Fitting a helical minibinder to a bacterial GntR family regulator

A protein surface that mixes hydrocarbon with charge poses a double problem. Its nonpolar side chains invite burial, but any polar group covered along with them loses water and needs a replacement partner. The site considered here, on a bacterial GntR family transcriptional regulator, combines a largely hydrophobic helix face with loop backbone and scattered acidic and basic residues.

The target sequence, which may be one domain of the protein, is: MPIRERVFTYLKNAILEGEYQAGDRLIERELAEKLNISRTPIREALLRLESLGFVKTLPRKGVVVTKITYEDVLEVFTILTSLEVLAVKLAAQKMDEETASELDQMIEHINGVLAGEIETEISIFHIEHNDALYKA

The starting minibinder, 80 residues long, is: NKRLKNKFLQIKDFLLRFLQQLKNENPDDKEIQEKVAKARELVIEIISMLVNGDDDYEKLARLMQEFLETLPEIMERIAQ

Modelled complex:
């Protein structure tokens, strides 16, 4: 395994496990000393972490660990539940006609919301549709 | 599909990072620590089921709903 891959894996896991916390600075010179390696593979690993959203480069502060917000989590989890709803719909192609009709109405309403034809509270609406789908 | 499985694993990392942030930001609150530990277990199980293509959709829905109930409880406690 190339040294830059080992550095990347180490830093990623350190962030995931909380050794480096949101807002912490990752200083190349200090990391090079700590890991007893040159700065080049560290810089390369930090660039890769930045492309994946684990860190960001700020003027004056350098590379810092990103902070994840509650709103970010809700958005990501909503996407996750929507993907699961789609997977259930595909598996339920053999559902009875009444359940299939309810599912079709939910899909049609969602499509209308996405097209901007119907104004609604999307997060609340998605929760209601997920609950109804899971009852089937 | 390996692209979809990889996406689920990225979501797992993202969710676990957030839960670790809550744990780190509230080191002395045992109730938060316990709720975060529960939320962490829910994330791991939900993502494992998705990656493996587990077809127990009733269980998956229960776990997802439980996560959506647990996370706001943590946030309400923090706001106090």
């Amino acid at each position: 395994m190339p040294i830059r891959e080992r550095v990347f894996t180490y830093l990623k896991n350190a962030i995931l496990e909380g050794e480096y916390q949101a807002g912490d600075r990752l200083i190349e010179r200090e990391l090079a000393e700590k890991l007893n390696i040159s700065r080049t593979p560290i810089r390369e690993a930090l660039l890769r972490l930045e492309s994946l959203g684990f860190v960001k480069t700020l003027p004056r502060k350098g590379v810092v660990v990103t902070k994840i917000t509650y709103e970010d989590v809700l958005e990501v989890f909503t996407i996750l539940t929507s993907l699961e709803v789609l997977a259930v719909k595909l598996a339920a192609q053999k559902m009875d006609e009444e359940t299939a009709s309810e599912l079709d109405q939910m899909i049609e309403h969602i499509n209308g919301v996405l097209a901007g034809e119907i104004e609604t509270e999307i997060s609340i609406f998605h929760i209601e549709h997920n609950d109804a789908l899971y009852k089937a | 599909n390996k692209r979809l499985k990889n996406k689920f694993l990225q979501i797992k990392d993202f969710l676990l990072r957030f839960l670790q942030q809550l744990k780190n930001e509230n080191p002395d609150d045992k109730e938060i620590q316990e709720k975060v530990a529960k939320a962490r277990e829910l994330v791991i199980e939900i993502i494992s089921m998705l990656v493996n293509g587990d077809d127990d959709y009733e269980k998956l829905a229960r776990l997802m709903q439980e996560f959506l109930e647990t996370l706001p409880e943590i946030m309400e406690r923090i706001a106090q």

All structures and outcomes below are computed, and none has been confirmed by experiment.

The binder engages mainly through its first and third helices. On helix 1, Phe14 and Phe18 lie against target Ile68 and Val73, while Asp13 and Glu25 pair with target Lys12 and Lys67, respectively. Helix 3 runs along the target from Tyr70 past Phe77 and Glu84. Each candidate is compared with the parent sequence, meaning the best design so far, and its substitutions are carried forward only if it outperforms that parent.

The first candidate, F14K + A61L, is predicted to impair binding. Binder Phe14 covers target Ile68, Asp72, Val73 and Val76, whereas lysine reaches only Val76. On helix 3, Leu61 finds target Glu84, Ala87 and Val88, but the binder shifts and helix 1 loses other hydrophobic contacts. Exchanging a ring for a charge on a mostly nonpolar patch is a plausible cause, although the larger residue at 61 may contribute. The starting design remains the parent.

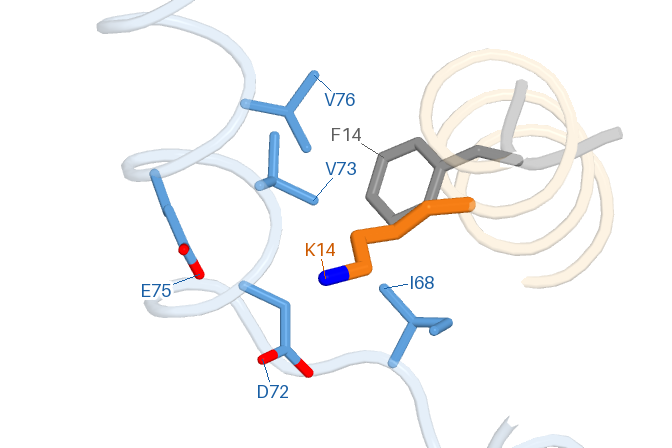
F14K is shown with the old side chain in gray, the new one in orange, and target Ile68, Asp72, Val73 and Val76 in blue. Throughout, dashed lines are the polar contacts of just the one model drawn; only those that persist from model to model count as bonds in the text.

With F18Y + M75Q, the modelled interface improves. Binder Tyr18 keeps the phenylalanine's contacts with target Ile68, Thr69, Tyr70 and Val73, and Gln75 on helix 3 rests against target Tyr70 as methionine did. Both substitutions add polarity while preserving packing, which may suit partly exposed positions, but no new hydrogen bond appears to explain the gain. This candidate becomes the parent sequence.

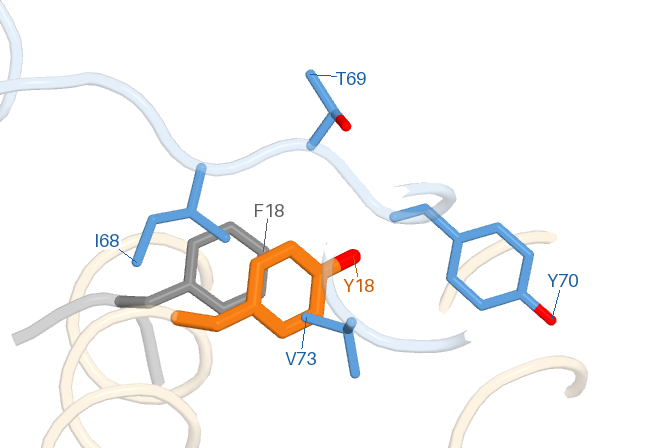
F18Y is shown beside target Ile68, Thr69, Tyr70 and Val73.

R17H + Y57H is predicted to stabilize the complex. On helix 1, His17 retains arginine's packing against target Phe54 and Ile68 and exchanges target Leu16 for Ile15. It hydrogen-bonds to the backbone of target Thr66, replacing bonds to that residue's side chain and the Gly53 backbone. On helix 3, His57 keeps target Val88, leaves Tyr134 and gains a hydrogen bond to Glu84. Either histidine could be responsible, and both are carried forward.

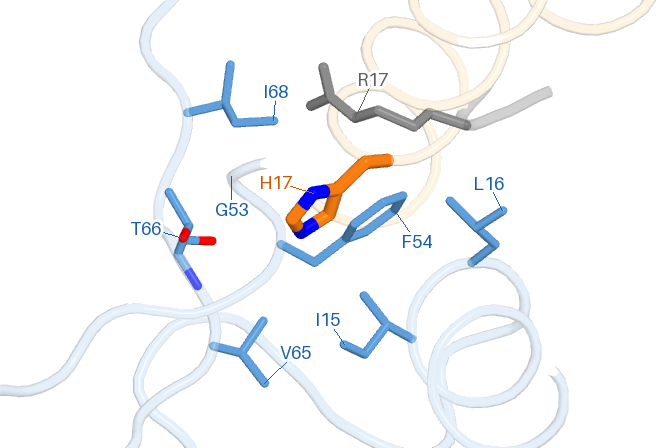
R17H is shown among target Ile15, Leu16, Gly53, Phe54, Thr66 and Ile68.

E25Y + L68M is expected to hurt severely. Binder Glu25 forms a salt bridge with target Lys67, while the neutral tyrosine finds no lasting partner. On helix 3, Leu68 lies against target Phe77, but methionine only grazes Tyr70, and the binder moves on the target. Losing an ion pair and a hydrophobic contact together probably accounts for the decline. The parent is retained.

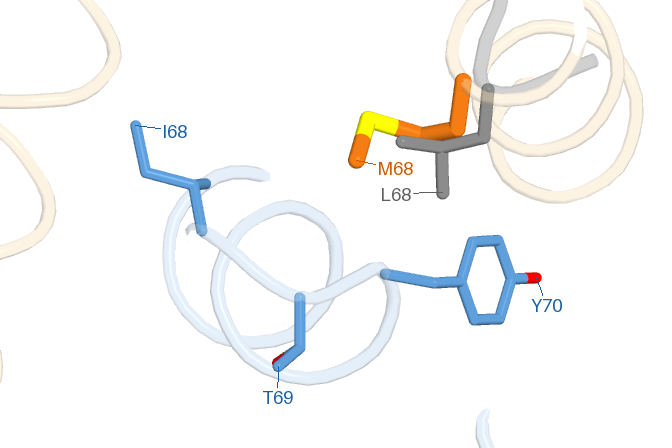
L68M is shown near target Ile68, Thr69 and Tyr70, with the old binder superimposed on the new pose.

The candidate Y18F + Q20Y underperforms by a wide margin in silico. Binder Phe18 touches the same residues as tyrosine, so the contacts reveal no cost of removing the hydroxyl. Binder Gln20 spans target Leu16, Glu17 and Gly18, whereas Tyr20 reaches only Leu16, and neighboring binder Gln21 loses target Ala22 and Lys67. A bulky ring may fit poorly at position 20, though the reversion at 18 could also matter. Neither is kept.

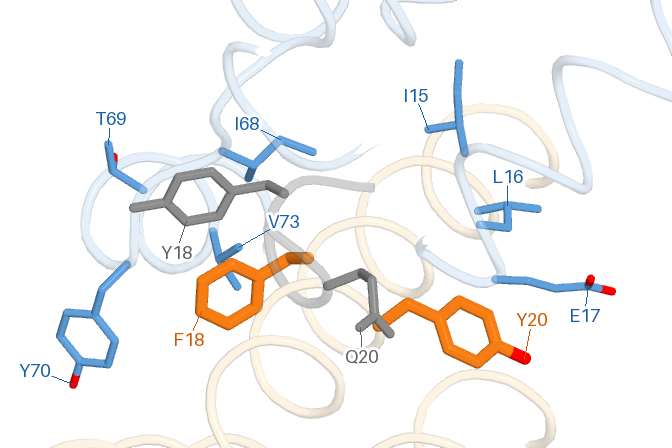
Y18F + Q20Y is shown with target Leu16, Glu17, Ile68, Tyr70 and Val73.

N1W + H57A is predicted to destabilize the complex greatly. In the parent, Asn1 at the binder's terminus has no regular partner, while His57 engages target Glu84 and Val88. Alanine cannot supply the histidine's hydrogen bond, but this candidate cannot be placed reliably on the target, so there are no new contacts from which to judge the cause. It is discarded.

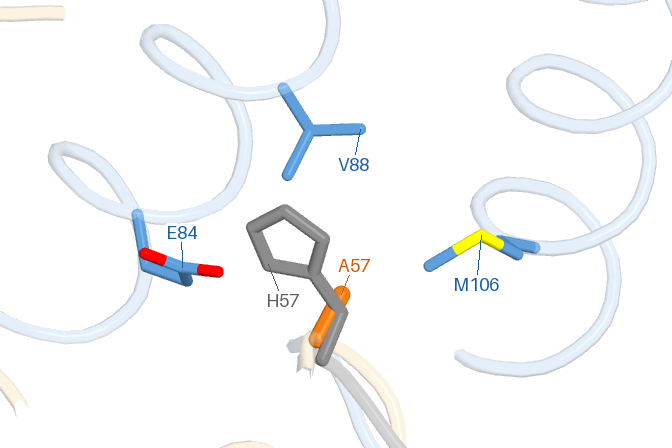
H57A is shown near target Glu84, Val88 and Met106, with the variant superimposed on the earlier design's pose.

With Q10V + E25R, the modelled interface deteriorates sharply. Binder Gln10 only brushes target Leu52, and valine makes no persistent contact. Binder Arg25 loses the salt bridge and puts a positive charge where an acid faced target Lys67. Charge reversal seems the likelier cause, given how little position 10 touches. The parent stands.

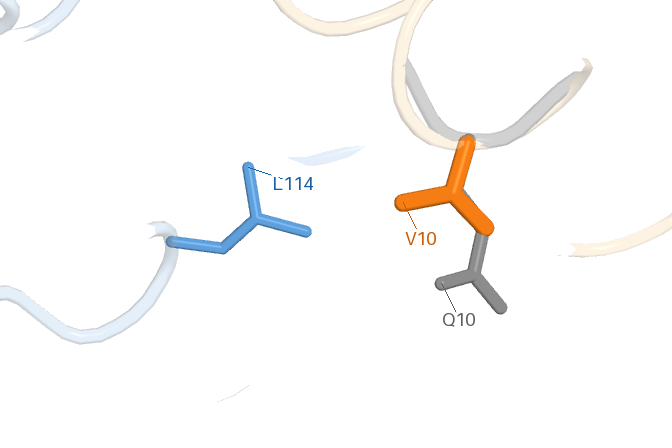
Q10V is shown near target Leu114, with the old binder overlaid on the new pose.

L16E + E25D leaves predicted binding about the same. Binder position 16 skims target Leu16 as either leucine or glutamate. Binder Asp25, one methylene shorter than glutamate, no longer holds target Lys67. The salt bridge itself therefore appears dispensable here, perhaps because a nearby negative charge still attracts the lysine, or because L16E compensates. With no gain, the parent is unchanged.

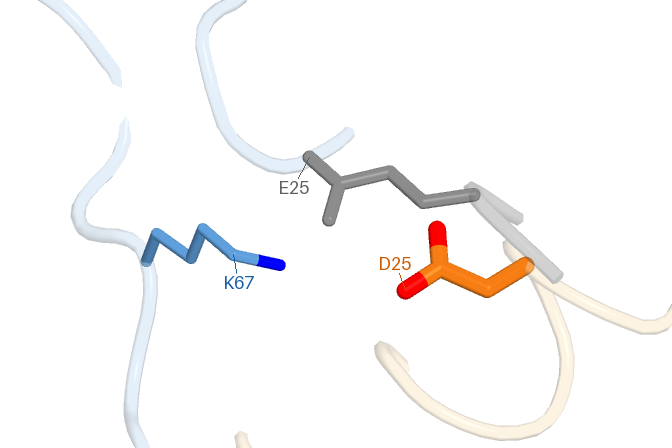
E25D is shown with target Lys67.

F14W + L50V is expected to hurt. Binder Trp14 keeps the phenylalanine's partners and extends to target Val113 and Leu114. On helix 2, Val50 touches target Glu84 instead of Leu80, which also loses contact with binder Ile11. Poorer coverage of that leucine may outweigh the larger ring's reach, or the ring may itself disturb the fit. Both substitutions are dropped.

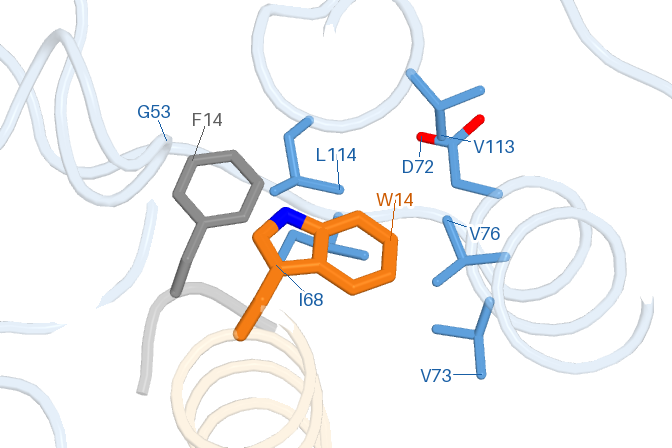
F14W is shown among target Ile68, Asp72, Val73, Val76, Val113 and Leu114.

L4W + Q21L is predicted to impair binding strongly. Binder Trp4 reaches target Leu83 and Ile107, where leucine had no stable contact. However, binder Gln21 lies against target Ala22 and Lys67 and hydrogen-bonds to the Ile68 backbone, while its replacement merely grazes target Ile15. The salt bridge from binder Asp13 to target Lys12 also disappears. A leucine side chain cannot satisfy a polar backbone group, which may explain much of the loss. The parent is kept.

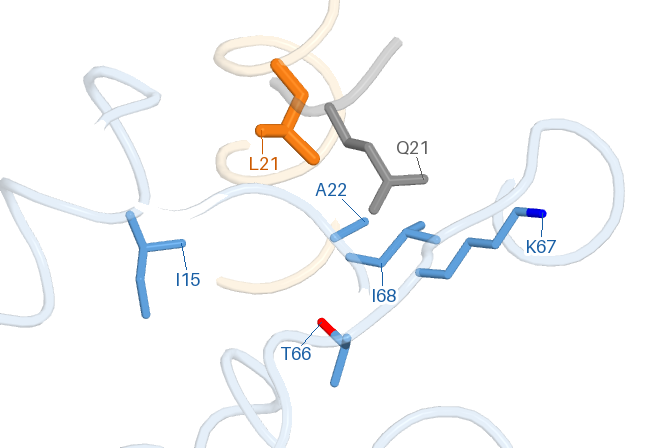
Q21L is shown beside target Ile15, Ala22, Thr66, Lys67 and Ile68.

H17K + P72F performs much like the parent in silico. Binder Lys17 preserves packing against target Ile15, Phe54 and Ile68 and bonds to both the backbone and side chain of Thr66. Its methylene chain and terminal amine can apparently stand in for histidine's ring and hydrogen-bond donor. On helix 3, position 72 hardly meets target Tyr70 with either side chain. Neither substitution is adopted.

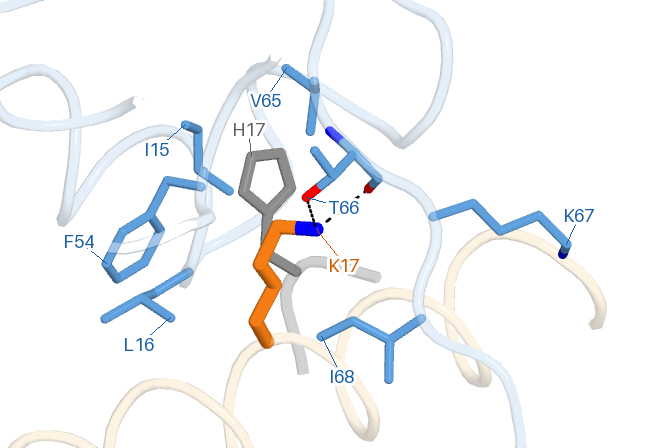
H17K is shown among target Ile15, Phe54, Thr66 and Ile68.

L71E + Q75N is predicted to destabilize the complex markedly. Binder Leu71 contacts target Tyr70 and Val73, and binder Gln75 also leans on that tyrosine, but neither replacement stays in touch with the target. Glutamate is costly to bury against nonpolar groups, and asparagine may be too short to reach. The parent sequence remains in place.

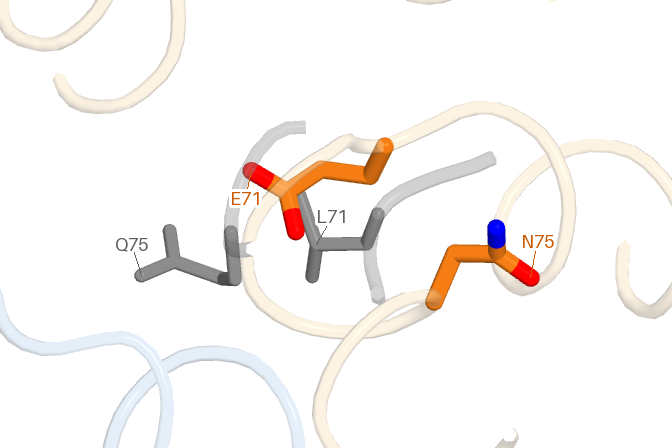
L71E + Q75N is shown with the old binder overlaid on the new pose and no target residue close enough to draw.

With L15F + M64K, the modelled interface improves greatly. Binder Leu15 touches only target Phe77, whereas phenylalanine spreads across Val73, Val76 and Phe77. On helix 3, Lys64 gives up methionine's contact with target Leu80 but still lies along Phe77, adding a hydrogen bond to Thr81 and a salt bridge to Glu84. Binder His57 releases target Glu84 and Val88. Fuller hydrophobic packing and a matched charge are both plausible contributors, and their shares cannot be separated. Both enter the parent sequence.

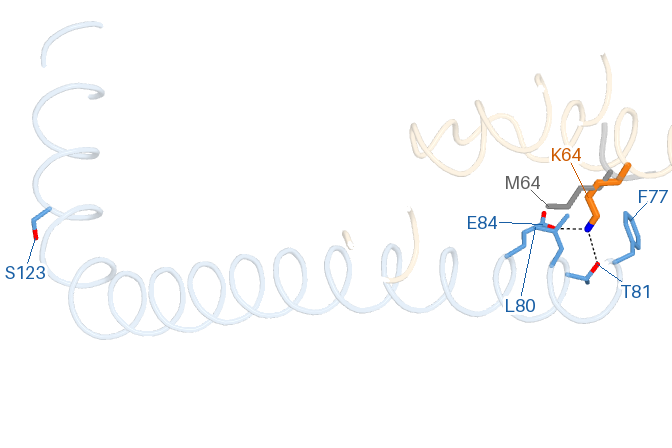
M64K is shown with target Phe77, Leu80, Thr81 and Glu84.

L4Y + Q21V substantially underperforms this parent in silico. Binder Tyr4 adds target Leu90 to leucine's contacts with Leu83 and Ala87. Binder Val21 keeps target Ala22 but loses Lys67 and the hydrogen bond to the Ile68 backbone. The result again suggests that the glutamine's amide matters, although both of its replacements arrive with an aromatic residue at position 4, which could share the blame. The candidate is set aside.

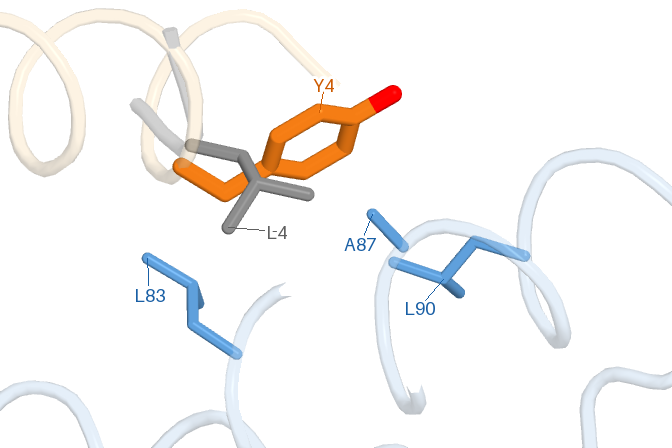
L4Y is shown near target Leu83, Ala87 and Leu90, with the old binder superimposed on the new pose.

E25V + R40Y is expected to hurt. Binder Val25 has neither the charge nor the contact that glutamate offers target Lys67. On helix 2, Arg40 only brushes target Leu16, and tyrosine has no lasting partner. Binder Gln75 also leaves target Tyr70. The outcome fits a preference for an acid at position 25, and the parent is retained.

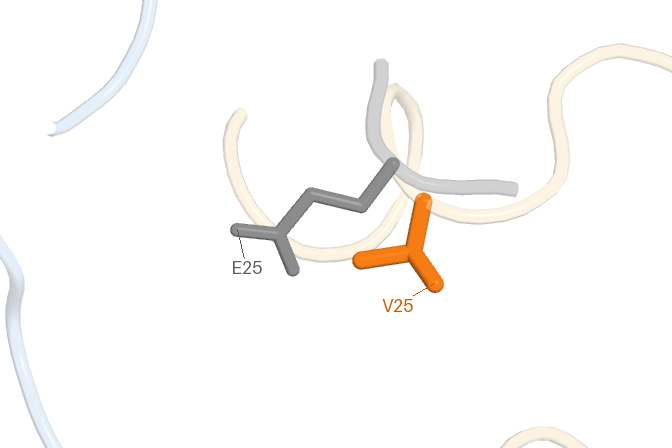
E25V is shown with the old binder overlaid on the new pose and no target residue within drawing range.

H17R + Q75M is predicted to impair binding. Binder Arg17 keeps target Phe54 and Ile68, trades Ile15 for Leu16, and hydrogen-bonds to Thr66 and the Gly53 backbone. Binder Met75 meets target Tyr70 just as glutamine does. These contacts do not explain the decline, but it agrees with the earlier gains made when these starting residues were replaced. Neither reversion is kept.

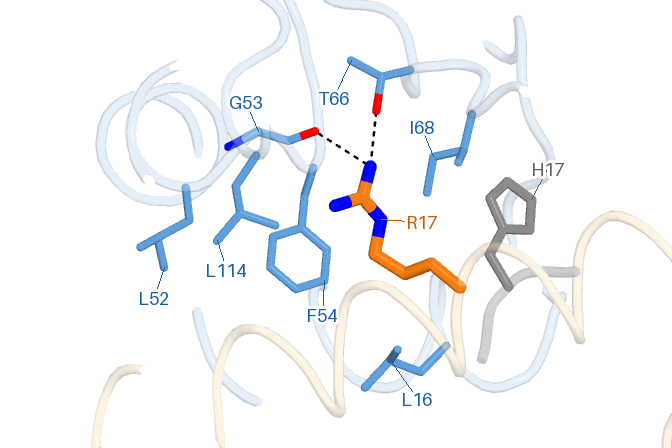
H17R is shown among target Leu16, Gly53, Phe54, Thr66 and Ile68.

The best design overall carries L15F + R17H + F18Y + Y57H + M64K + M75Q. It far outperforms the starting design in silico, and its interface is predicted with confidence.

Its sequence is: NKRLKNKFLQIKDFFLHYLQQLKNENPDDKEIQEKVAKARELVIEIISMLVNGDDDHEKLARLKQEFLETLPEIQERIAQ

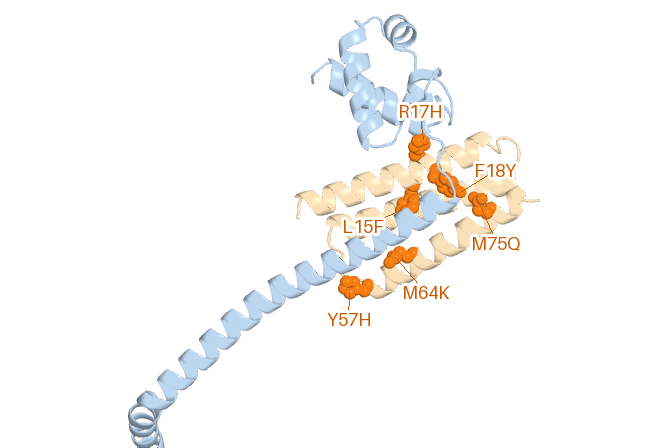
The final complex is shown with the target in pale blue, the binder in pale orange, and side chains that differ from the start as orange spheres.

For this target, the predictions favor a hydrophobic center bordered by matched polar groups, though the paired substitutions make each positional preference an inference. Aromatic residues at binder positions 14, 15 and 18, here phenylalanine, phenylalanine and tyrosine, cover target Ile68, Tyr70, Val73, Val76 and Phe77. Binder Phe8, Ile11 and Leu50 cover target Leu80, while binder Leu68 and Leu71 extend the nonpolar packing along helix 3.

Around this center, the models favor binder Lys64 facing target Thr81 and Glu84, histidine or lysine at 17 beside target Phe54 and Thr66, and an acid at 25 near target Lys67. Glutamine appears to suit binder positions 20, 21 and 75, with Gln21 bonding to the target backbone. The changes to avoid, on these predictions, are charges at 14 or 71, nonpolar replacements at 21, loss of the negative charge at 25, and extra bulk that reaches new target surface while established contacts are given up.